The surface covered by the binder was a patch of helices, loops and short stretches of strand on a SAM-dependent methyltransferase from unclassified Flavobacteriaceae. The sequence used may represent one domain of that enzyme. All structures and binding effects described here were inferred by computation, not observed in experiments.

Target sequence: MIIMNKSKIITNDGSPTIYLKDLNEHYHSKYGAISESKYVFIKNGLKFWKKNNPNFNSCNIFEMGFGTGLNTILTYEFSIKNKLKINYHTIDSSPLTKNEIKFLDYSKFFNNKNTQLIFEKLHHKSWEEIHSIEGKFYFLKINKKIQNFQFSSKYDIIYYDAFSSRVQPELWKETIFRPIIKSLNKSGIFVTYSSMGNLRRTLIKSGMKVEKIDGPIGKREMIRAIKI

Starting binder, a 79-residue minibinder: DDDDDEDEFLEYLLTKLFNIVLELFFEEKKDVKENTGDEEKYNELIKEYNDFVDFFVDLDEPSEDEIEELLEFFRDVRR

Co-folded model of the target and the binder:
């Protein structure tokens, strides 16, 4: 059994994240955990999708890498603010422990005091079951390795937020990406912090329109792709 | 078309300006924390940083007024 040394750090925007000492890897950018998630997944993912799909009142999202749950709670806030129904499915094979979750206090960054309580509930909700969270947000956590997961739903947005290819190279292979891409609806988008060339080539080969856009602070580029 | 090319260039410029402003905030926050220890000033800078991020994230097709507001952020940070 491999035990990972984890520690709390405060990123540059004042938000907490978790650092994996043995891998020299963070769950989020040290330049700003909330800032990165808002830029990559909210602005360039969900908001972009909503702008291009204004007549849709629901959105199906698949997230690779639940991690700290930060993308999920920010997506929940967007759902409530914009009165958008969201079916949110996330997969992770290495859930945080109760002690590690206690490090993650984002209350200063939420528009609503209740949102931190909801964030904590997201971690405590049972895996493999759909939970209705405060109205139109439907949440499913899947405790599996992505290699062992069989897709049975279609999605409008993919959040790809796995650890880097330096740490988990097996998650950055065509065999991982192809079933995920296949699960996308027409006009659906794939968004990630990564600008990896292999990912870009796989997305193009799968018939997607691939965009290289400016990355969040600390990264030169990121990838967004649209299924046509 | 010419409109599409202008929009792409404008988005490029705004993103570059955004990143410059964030780097300047990062440097000032580090200096205040490490060299002064002024917790109130540090927290004020954190709030300004996050407000700027929210402004940029909410920015869609910027009007001339919104572009000028961004340029004023840049000028203020440089002072």
């Amino acid at each position: 059994m491999i035990i990972m040394n984890k520690s709390k750090i405060i990123t540059n925007d004042g938000s907490p994240t978790i650092y994996l000492k043995d891998l020299n890897e963070h769950y989020h950018s040290k330049y700003g955990a909330i800032s990165e998630s808002k830029y990559v997944f909210i602005k360039n993912g969900l908001k972009f999708w909503k702008k291009n799909n204004p007549n849709f009142n629901s959105c199906n999202i698949f997230e690779m890498g639940f991690g700290t749950g930060l993308n999920t709670i920010l997506t929940y806030e967007f759902s409530i603010k914009n009165k958008l129904k969201i079916n949110y499915h996330t997969i992770d094979s290495s859930p945080l422990t109760k002690n590690e979750i206690k490090f993650l206090d984002y209350s200063k960054f939420f528009n609503n005091k209740n949102t931190q309580l909801i964030f904590e509930k997201l971690h405590h909700k049972s895996w493999e079951e759909i939970h209705s969270i405060e109205g139109k947000f439907y949440f499913l956590k899947i405790n599996k390795k992505i290699q062992n997961f069989q897709f049975s739903s279609k999605y409008d947005i993919i959040y790809y937020d796995a650890f880097s290819s330096r740490v988990q190279p097996e998650l950055w292979k065509e065999t991982i990406f192809r079933p995920i891409i296949k699960s996308l609806n027409k006009s659906g988008i794939f968004v990630t912090y990564s600008s990896m060339g292999n990912l870009r080539r796989t997305l193009i080969k799968s018939g997607m329109k691939v965009e290289k856009i400016d990355g969040p602070i600390g990264k030169r580029e990121m990838i967004r792709a649209i299924k046509i | 078309d010419d409109d599409d090319d202008e929009d792409e260039f404008l988005e490029y410029l705004l993103t570059k300006l955004f990143n410059i402003v964030l780097e300047l905030f990062f440097e000032e926050k580090k200096d205040v924390k490490e060299n002064t220890g002024d917790e109130e000033k540090y927290n004020e800078l954190i709030k300004e940083y996050n407000d700027f991020v929210d402004f940029f994230v909410d920015l869609d097709e910027p009007s001339e007024d919104e572009i000028e507001e961004l340029l004023e952020f840049f000028r203020d940070v440089r002072r």

On the target, helices supplied Ser35, Tyr39, Phe109 and several lysines, including Lys38, Lys43 and Lys47. Loops supplied Asn12, Asp13, Tyr31 and Ile217, and a strand carried Asp214. The starting binder could not be placed reliably against the target. A script chose the changes, always to binder residues, and each candidate was built on the best design so far and compared with it.

## Candidate 1: position 61

The change p.Glu61Trp ranked worse and was dropped. It exchanged an acidic loop residue for a large aromatic one. Neither version had a dependable binding mode, so no contact could account for the decline.

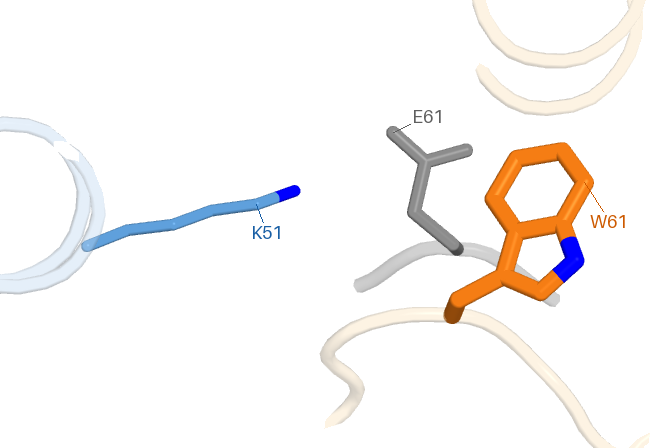
The p.Glu61Trp change near target Lys51, with the old side chain in gray, the new one in orange and target residues in blue. In every panel, a dashed line is a polar contact in that particular model; the description keeps to bonds found in a majority of the models.

## Candidate 2: position 16

Reversing a charge in the first helix with p.Lys16Glu was predicted to be neutral, and lysine stayed. The binder's placement remained uncertain, so the comparison said little about which charge suited this position in a docked complex.

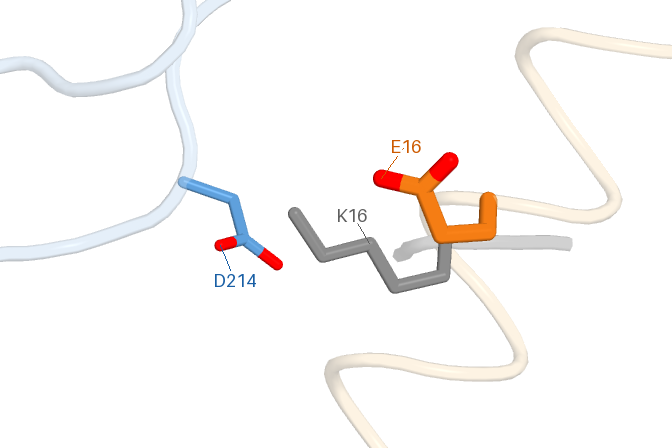
The p.Lys16Glu change with target Asp214.

## Candidate 3: position 19

With p.Asn19Leu, the design ranked better and became the best so far. The binder now adopted a defined position, with Leu19 of its first helix resting against target Asp214. Leucine favors helices more than asparagine does and can be buried without leaving an amide short of hydrogen bonds. Either property may have helped.

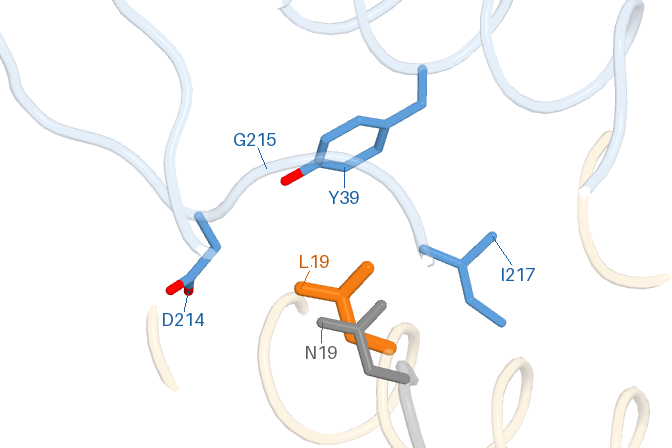
The p.Asn19Leu change among target Tyr39, Asp214, Gly215 and Ile217.

## Candidate 4: position 26

The change p.Phe26Tyr was predicted to be beneficial and was carried forward. In the first helix, Phe26 had lain against target Asn12, Tyr31 and Ile217, and tyrosine kept only the first two. Binder Lys29 also lost a hydrogen bond to the target Asn12 backbone, while binder Tyr49 lost its packing and hydrogen bond with target Ser35. A hydroxyl might suit these fairly polar surroundings, but the contacts did not explain the gain.

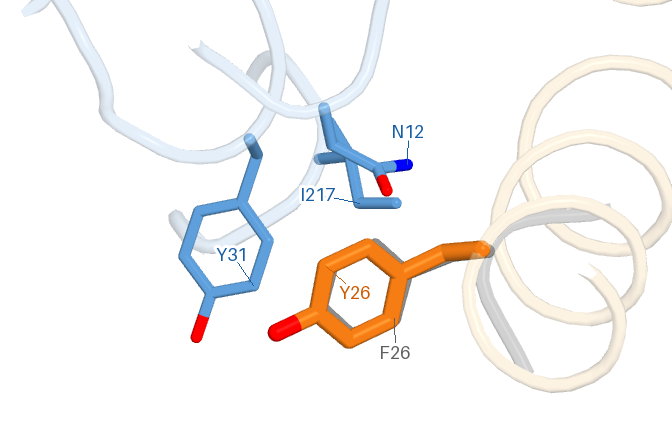
The p.Phe26Tyr change with target Asn12, Tyr31 and Ile217.

## Candidate 5: position 53

A candidate carrying p.Val53Thr ranked far worse and was discarded. Val53, in the second helix, had nestled against target Ser35 and Lys38, whereas the threonine variant had no reliable placement. The two side chains have nearly the same shape, with a hydroxyl replacing one methyl group, so the result suggested that this spot needed a nonpolar surface.

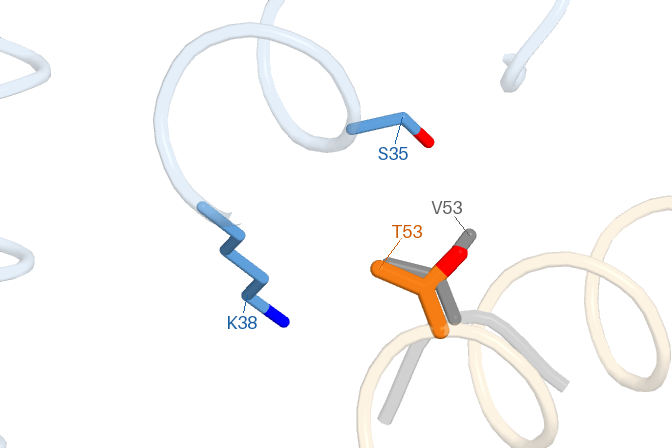
The p.Val53Thr change beside target Ser35 and Lys38.

## Candidate 6: positions 29 and 59

Together, p.Lys29Ala and p.Leu59Ile were predicted to be neutral, and neither was kept. Alanine gave up the first-helix lysine's contact with target Asn12. In the loop, the backbone of residue 59 retained its hydrogen bond to target Lys47 and added one to Lys43. The loss and gain may have cancelled, or both may have mattered little.

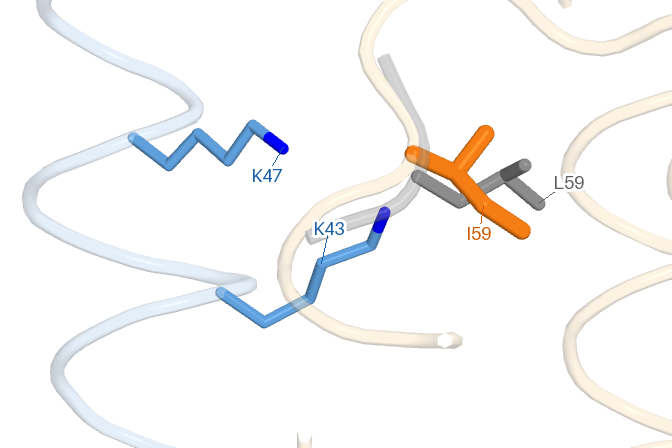
The p.Leu59Ile change near target Lys43 and Lys47.

## Candidate 7: position 53

The change p.Val53Tyr was predicted to be strongly deleterious, so valine remained. Its fit against target Ser35 and Lys38 again gave way to an uncertain binding mode. The aromatic ring was probably too bulky. Taken with the threonine result, this pointed to a site that was selective for both size and polarity.

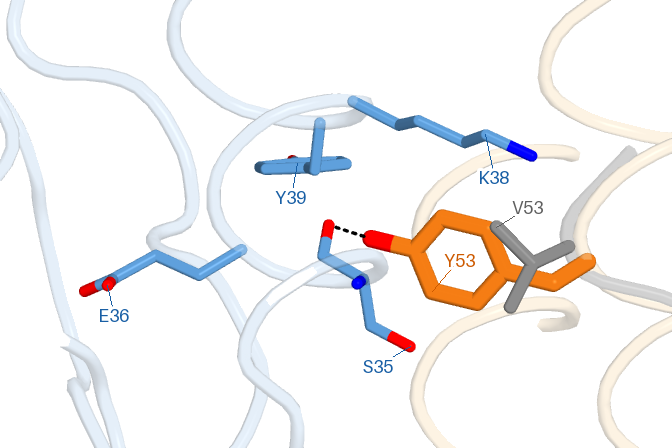
The p.Val53Tyr change with target Ser35, Glu36, Lys38 and Tyr39.

## Candidate 8: positions 57 and 60

Combining p.Val57Asp with p.Asp60Glu gave a design that ranked far worse and was set aside. Val57, late in the second helix, had packed against target Lys38 and Lys43 while its backbone hydrogen-bonded to Lys47. Binder Asp60, in the following loop, had formed a salt bridge with that same Lys47. The new candidate could not be docked with confidence.

Extra negative charge might seem suited to lysines, but their long hydrocarbon stems also offer a surface for nonpolar packing, which aspartate would serve poorly. The longer glutamate could also have disturbed the salt bridge. The two effects were not separated.

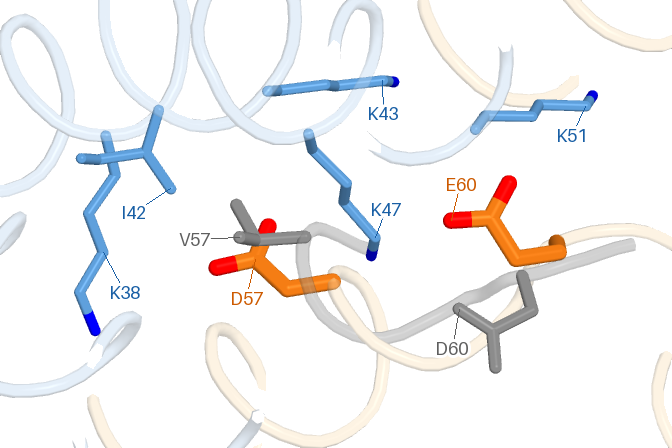
The p.Val57Asp and p.Asp60Glu changes among target Lys38, Ile42, Lys43, Lys47 and Lys51.

## Candidate 9: positions 19 and 58

The pair p.Leu19Gln and p.Asp58Glu was predicted to be highly deleterious and was not retained. In the best design so far, Leu19 touched target Tyr39 and Asp214. Asp58, ending the second helix, made a salt bridge to target Lys81 and a backbone hydrogen bond to Lys47. With both replaced, the defined binding mode disappeared. This echoed the behavior of the original Asn19 and fitted a preference for a nonpolar residue there, although Glu58 may have contributed.

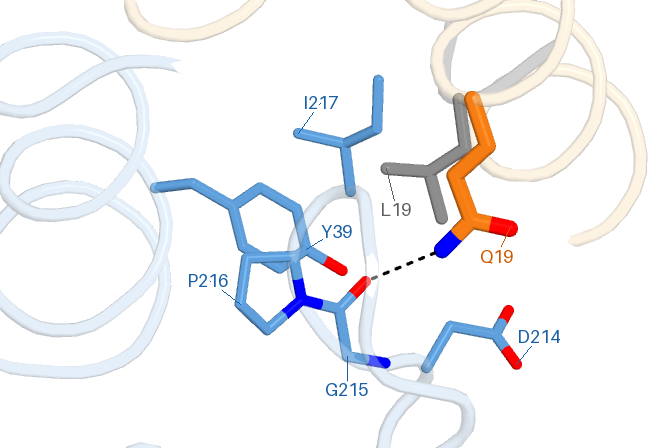
The p.Leu19Gln change with target Tyr39, Asp214, Pro216 and Ile217.

## Candidate 10: positions 26 and 50

Introducing p.Tyr26Phe and p.Asn50Asp made the design rank far worse, and both were rejected. Tyr26 had contacted target Asn12 and Tyr31, while Asn50 of the second helix had hydrogen-bonded to the target Asp13 backbone and leaned on Phe109. No dependable placement remained.

This candidate differed from candidate 3, which had docked, only by Asp50, implicating that residue. Aspartate lacks asparagine's hydrogen-bond donor and would bring a negative charge near target Asp13.

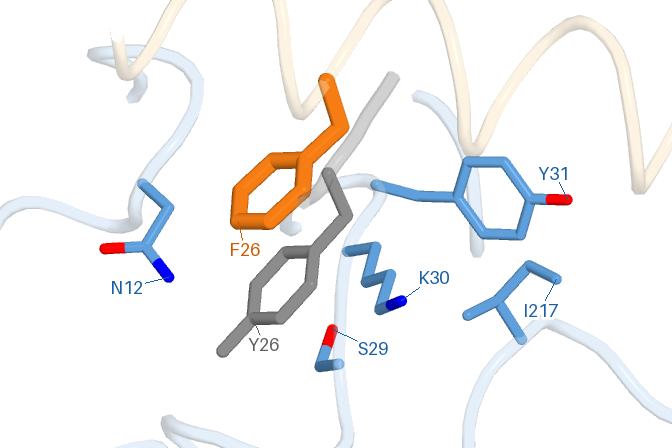
The p.Tyr26Phe change near target Asn12, Tyr31 and Ile217.

## Candidate 11: position 49

The change p.Tyr49His ranked better and was adopted. Both residues packed against target Asp13 from the second helix, but tyrosine hydrogen-bonded to the target Tyr31 backbone, whereas histidine bonded to Ser35. Binder Lys29 also gained a hydrogen bond to target Asn12. The shorter polar ring may have fitted more comfortably between these polar neighbors.

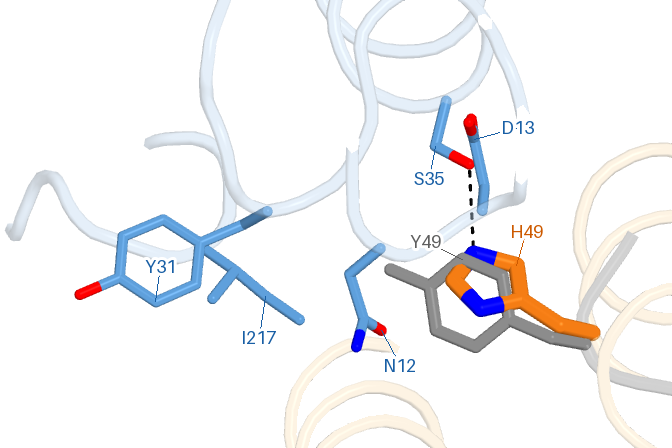
The p.Tyr49His change with target Asn12, Asp13, Tyr31 and Ser35.

## Candidate 12: position 9

The predicted effect of p.Phe9Tyr was neutral, and phenylalanine was retained. Neither ring made lasting contact with the target from this part of the first helix, so the hydroxyl had no evident partner there. Binder Leu19 regained a contact with target Tyr39 that had lapsed, without apparent benefit.

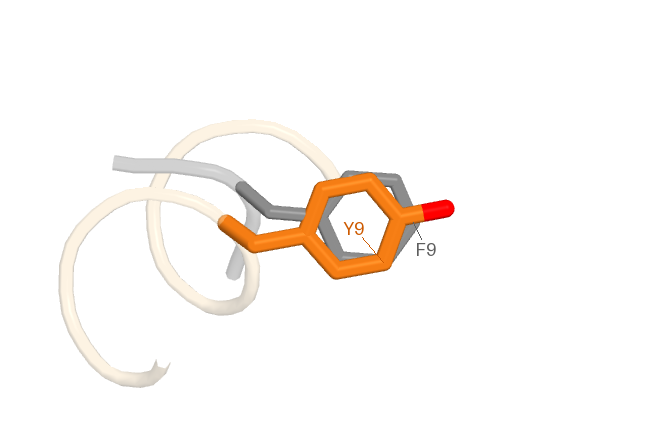
The p.Phe9Tyr change, with no target residue close enough to be drawn.

## Candidate 13: positions 23 and 50

A design with p.Glu23Trp and p.Asn50Tyr ranked far worse and went no further. Trp23, in the first helix, touched target Ile217 as glutamate had, but neighboring binder Leu22 lost its own contact with Ile217. Tyr50 kept the packing on target Phe109, reached Ile34 and traded the hydrogen bond to the Asp13 backbone for one to the Phe109 backbone. Binder Leu19 again met target Tyr39.

The two large rings may have unsettled a close fit despite the added contacts. Both replacements tried for Asn50 had come in poorly ranked candidates, but here Trp23 could equally have been responsible.

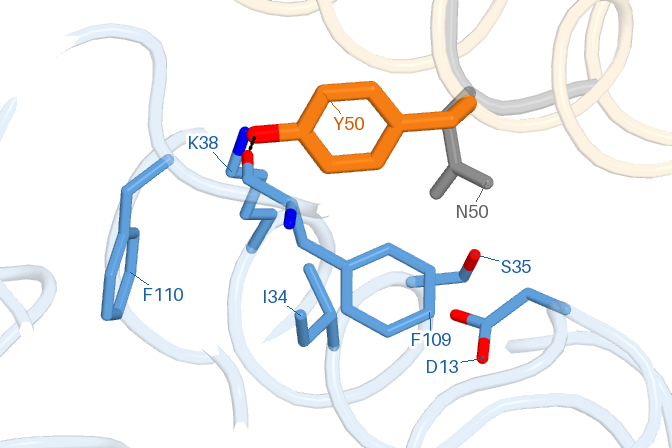
The p.Asn50Tyr change among target Asp13, Ile34, Ser35 and Phe109.

## Candidate 14: positions 56 and 73

The combination of p.Phe56Tyr and p.Phe73Trp was predicted to be beneficial, and both were carried forward. In the second helix, Tyr56 preserved phenylalanine's packing against target Tyr39 and Lys43, along with the backbone hydrogen bond to Lys43. Position 73, in the third helix, had no persistent target contact before or after.

Binder Leu19 picked up target Tyr39, but it had also done so in candidates that did not improve. The contacts therefore left the gain unexplained, and neither change could be credited alone.

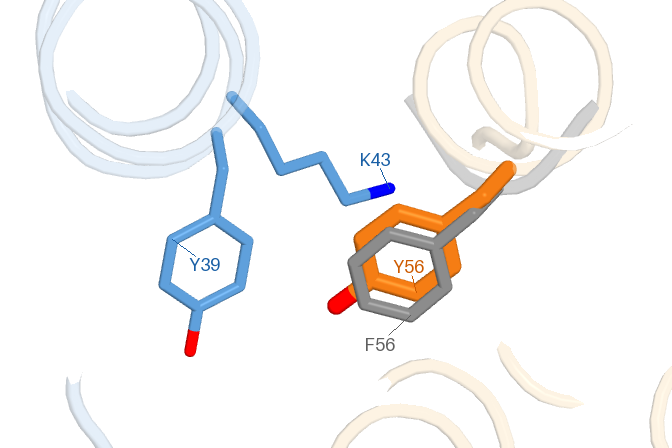
The p.Phe56Tyr change beside target Tyr39 and Lys43.

## Candidate 15: position 33

With p.Lys33Arg, the ranking was essentially unchanged, and lysine stayed. The swap conserved a positive charge at a first-helix position where neither residue steadily engaged the target. Binder Glu23 gained a contact with target Ile217, to no evident advantage.

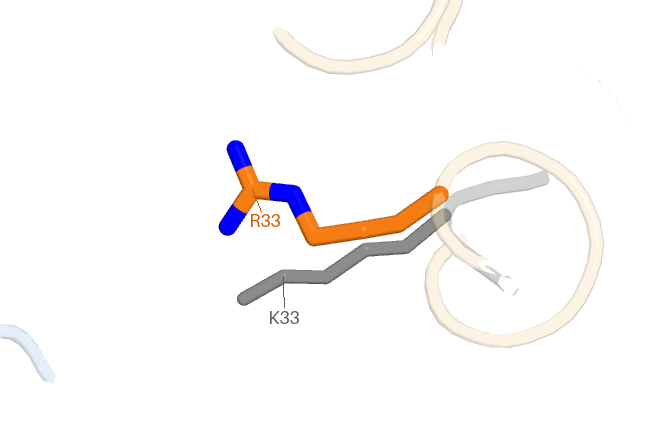
The p.Lys33Arg change, with no target residue near enough to be shown.

## What the target favored

Candidate 14 was the best overall, carrying p.Asn19Leu, p.Phe26Tyr, p.Tyr49His, p.Phe56Tyr and p.Phe73Trp. It ranked far better than the start and had a confidently predicted interface.

Final binder sequence: DDDDDEDEFLEYLLTKLFLIVLELFYEEKKDVKENTGDEEKYNELIKEHNDFVDFYVDLDEPSEDEIEELLEWFRDVRR

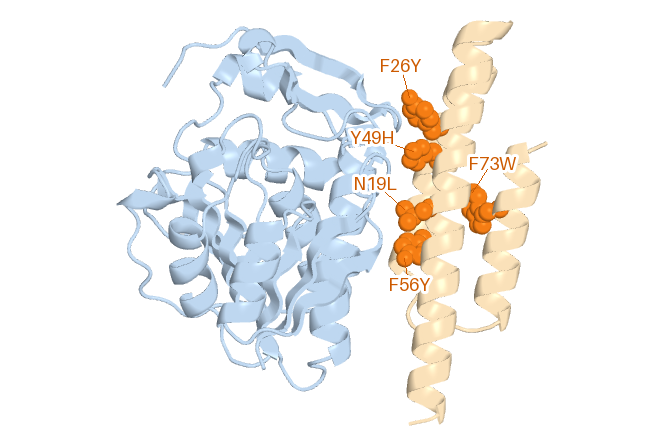
The final complex, with the target in pale blue, the binder in pale orange and side chains that differ from the start as orange spheres.

The predictions favored a binder whose first helix offered nonpolar packing, with Leu19 against target Tyr39 and Asp214, and Leu22 against target Ile217. Binder Thr15, Phe18 and Tyr56 also gathered around target Tyr39. Tyrosine was preferred at binder position 26, beside target Asn12 and Tyr31. Binder Lys16 formed a salt bridge with target Asp214, although its value was never tested in a docked design.

Along the second helix, the models favored compact hydrogen-bonding residues at 49 and 50, histidine for target Ser35 and asparagine for the target Asp13 backbone. They then favored small nonpolar side chains against target Lys38, most clearly valine at 53 and probably also at 57. Binder Asp54, Asp58 and Asp60 paired with target Lys38, Lys81 and Lys47, respectively, while the binder backbone from 56 to 59 hydrogen-bonded to target Lys43 and Lys47.

The predictions argued against polarity or bulk at binder position 53, an amide at 19 and a negative charge at 50. With less certainty, because the changes came in pairs, they disfavored aspartate at 57, longer acids at 58 and 60, and large rings at 23 and 50.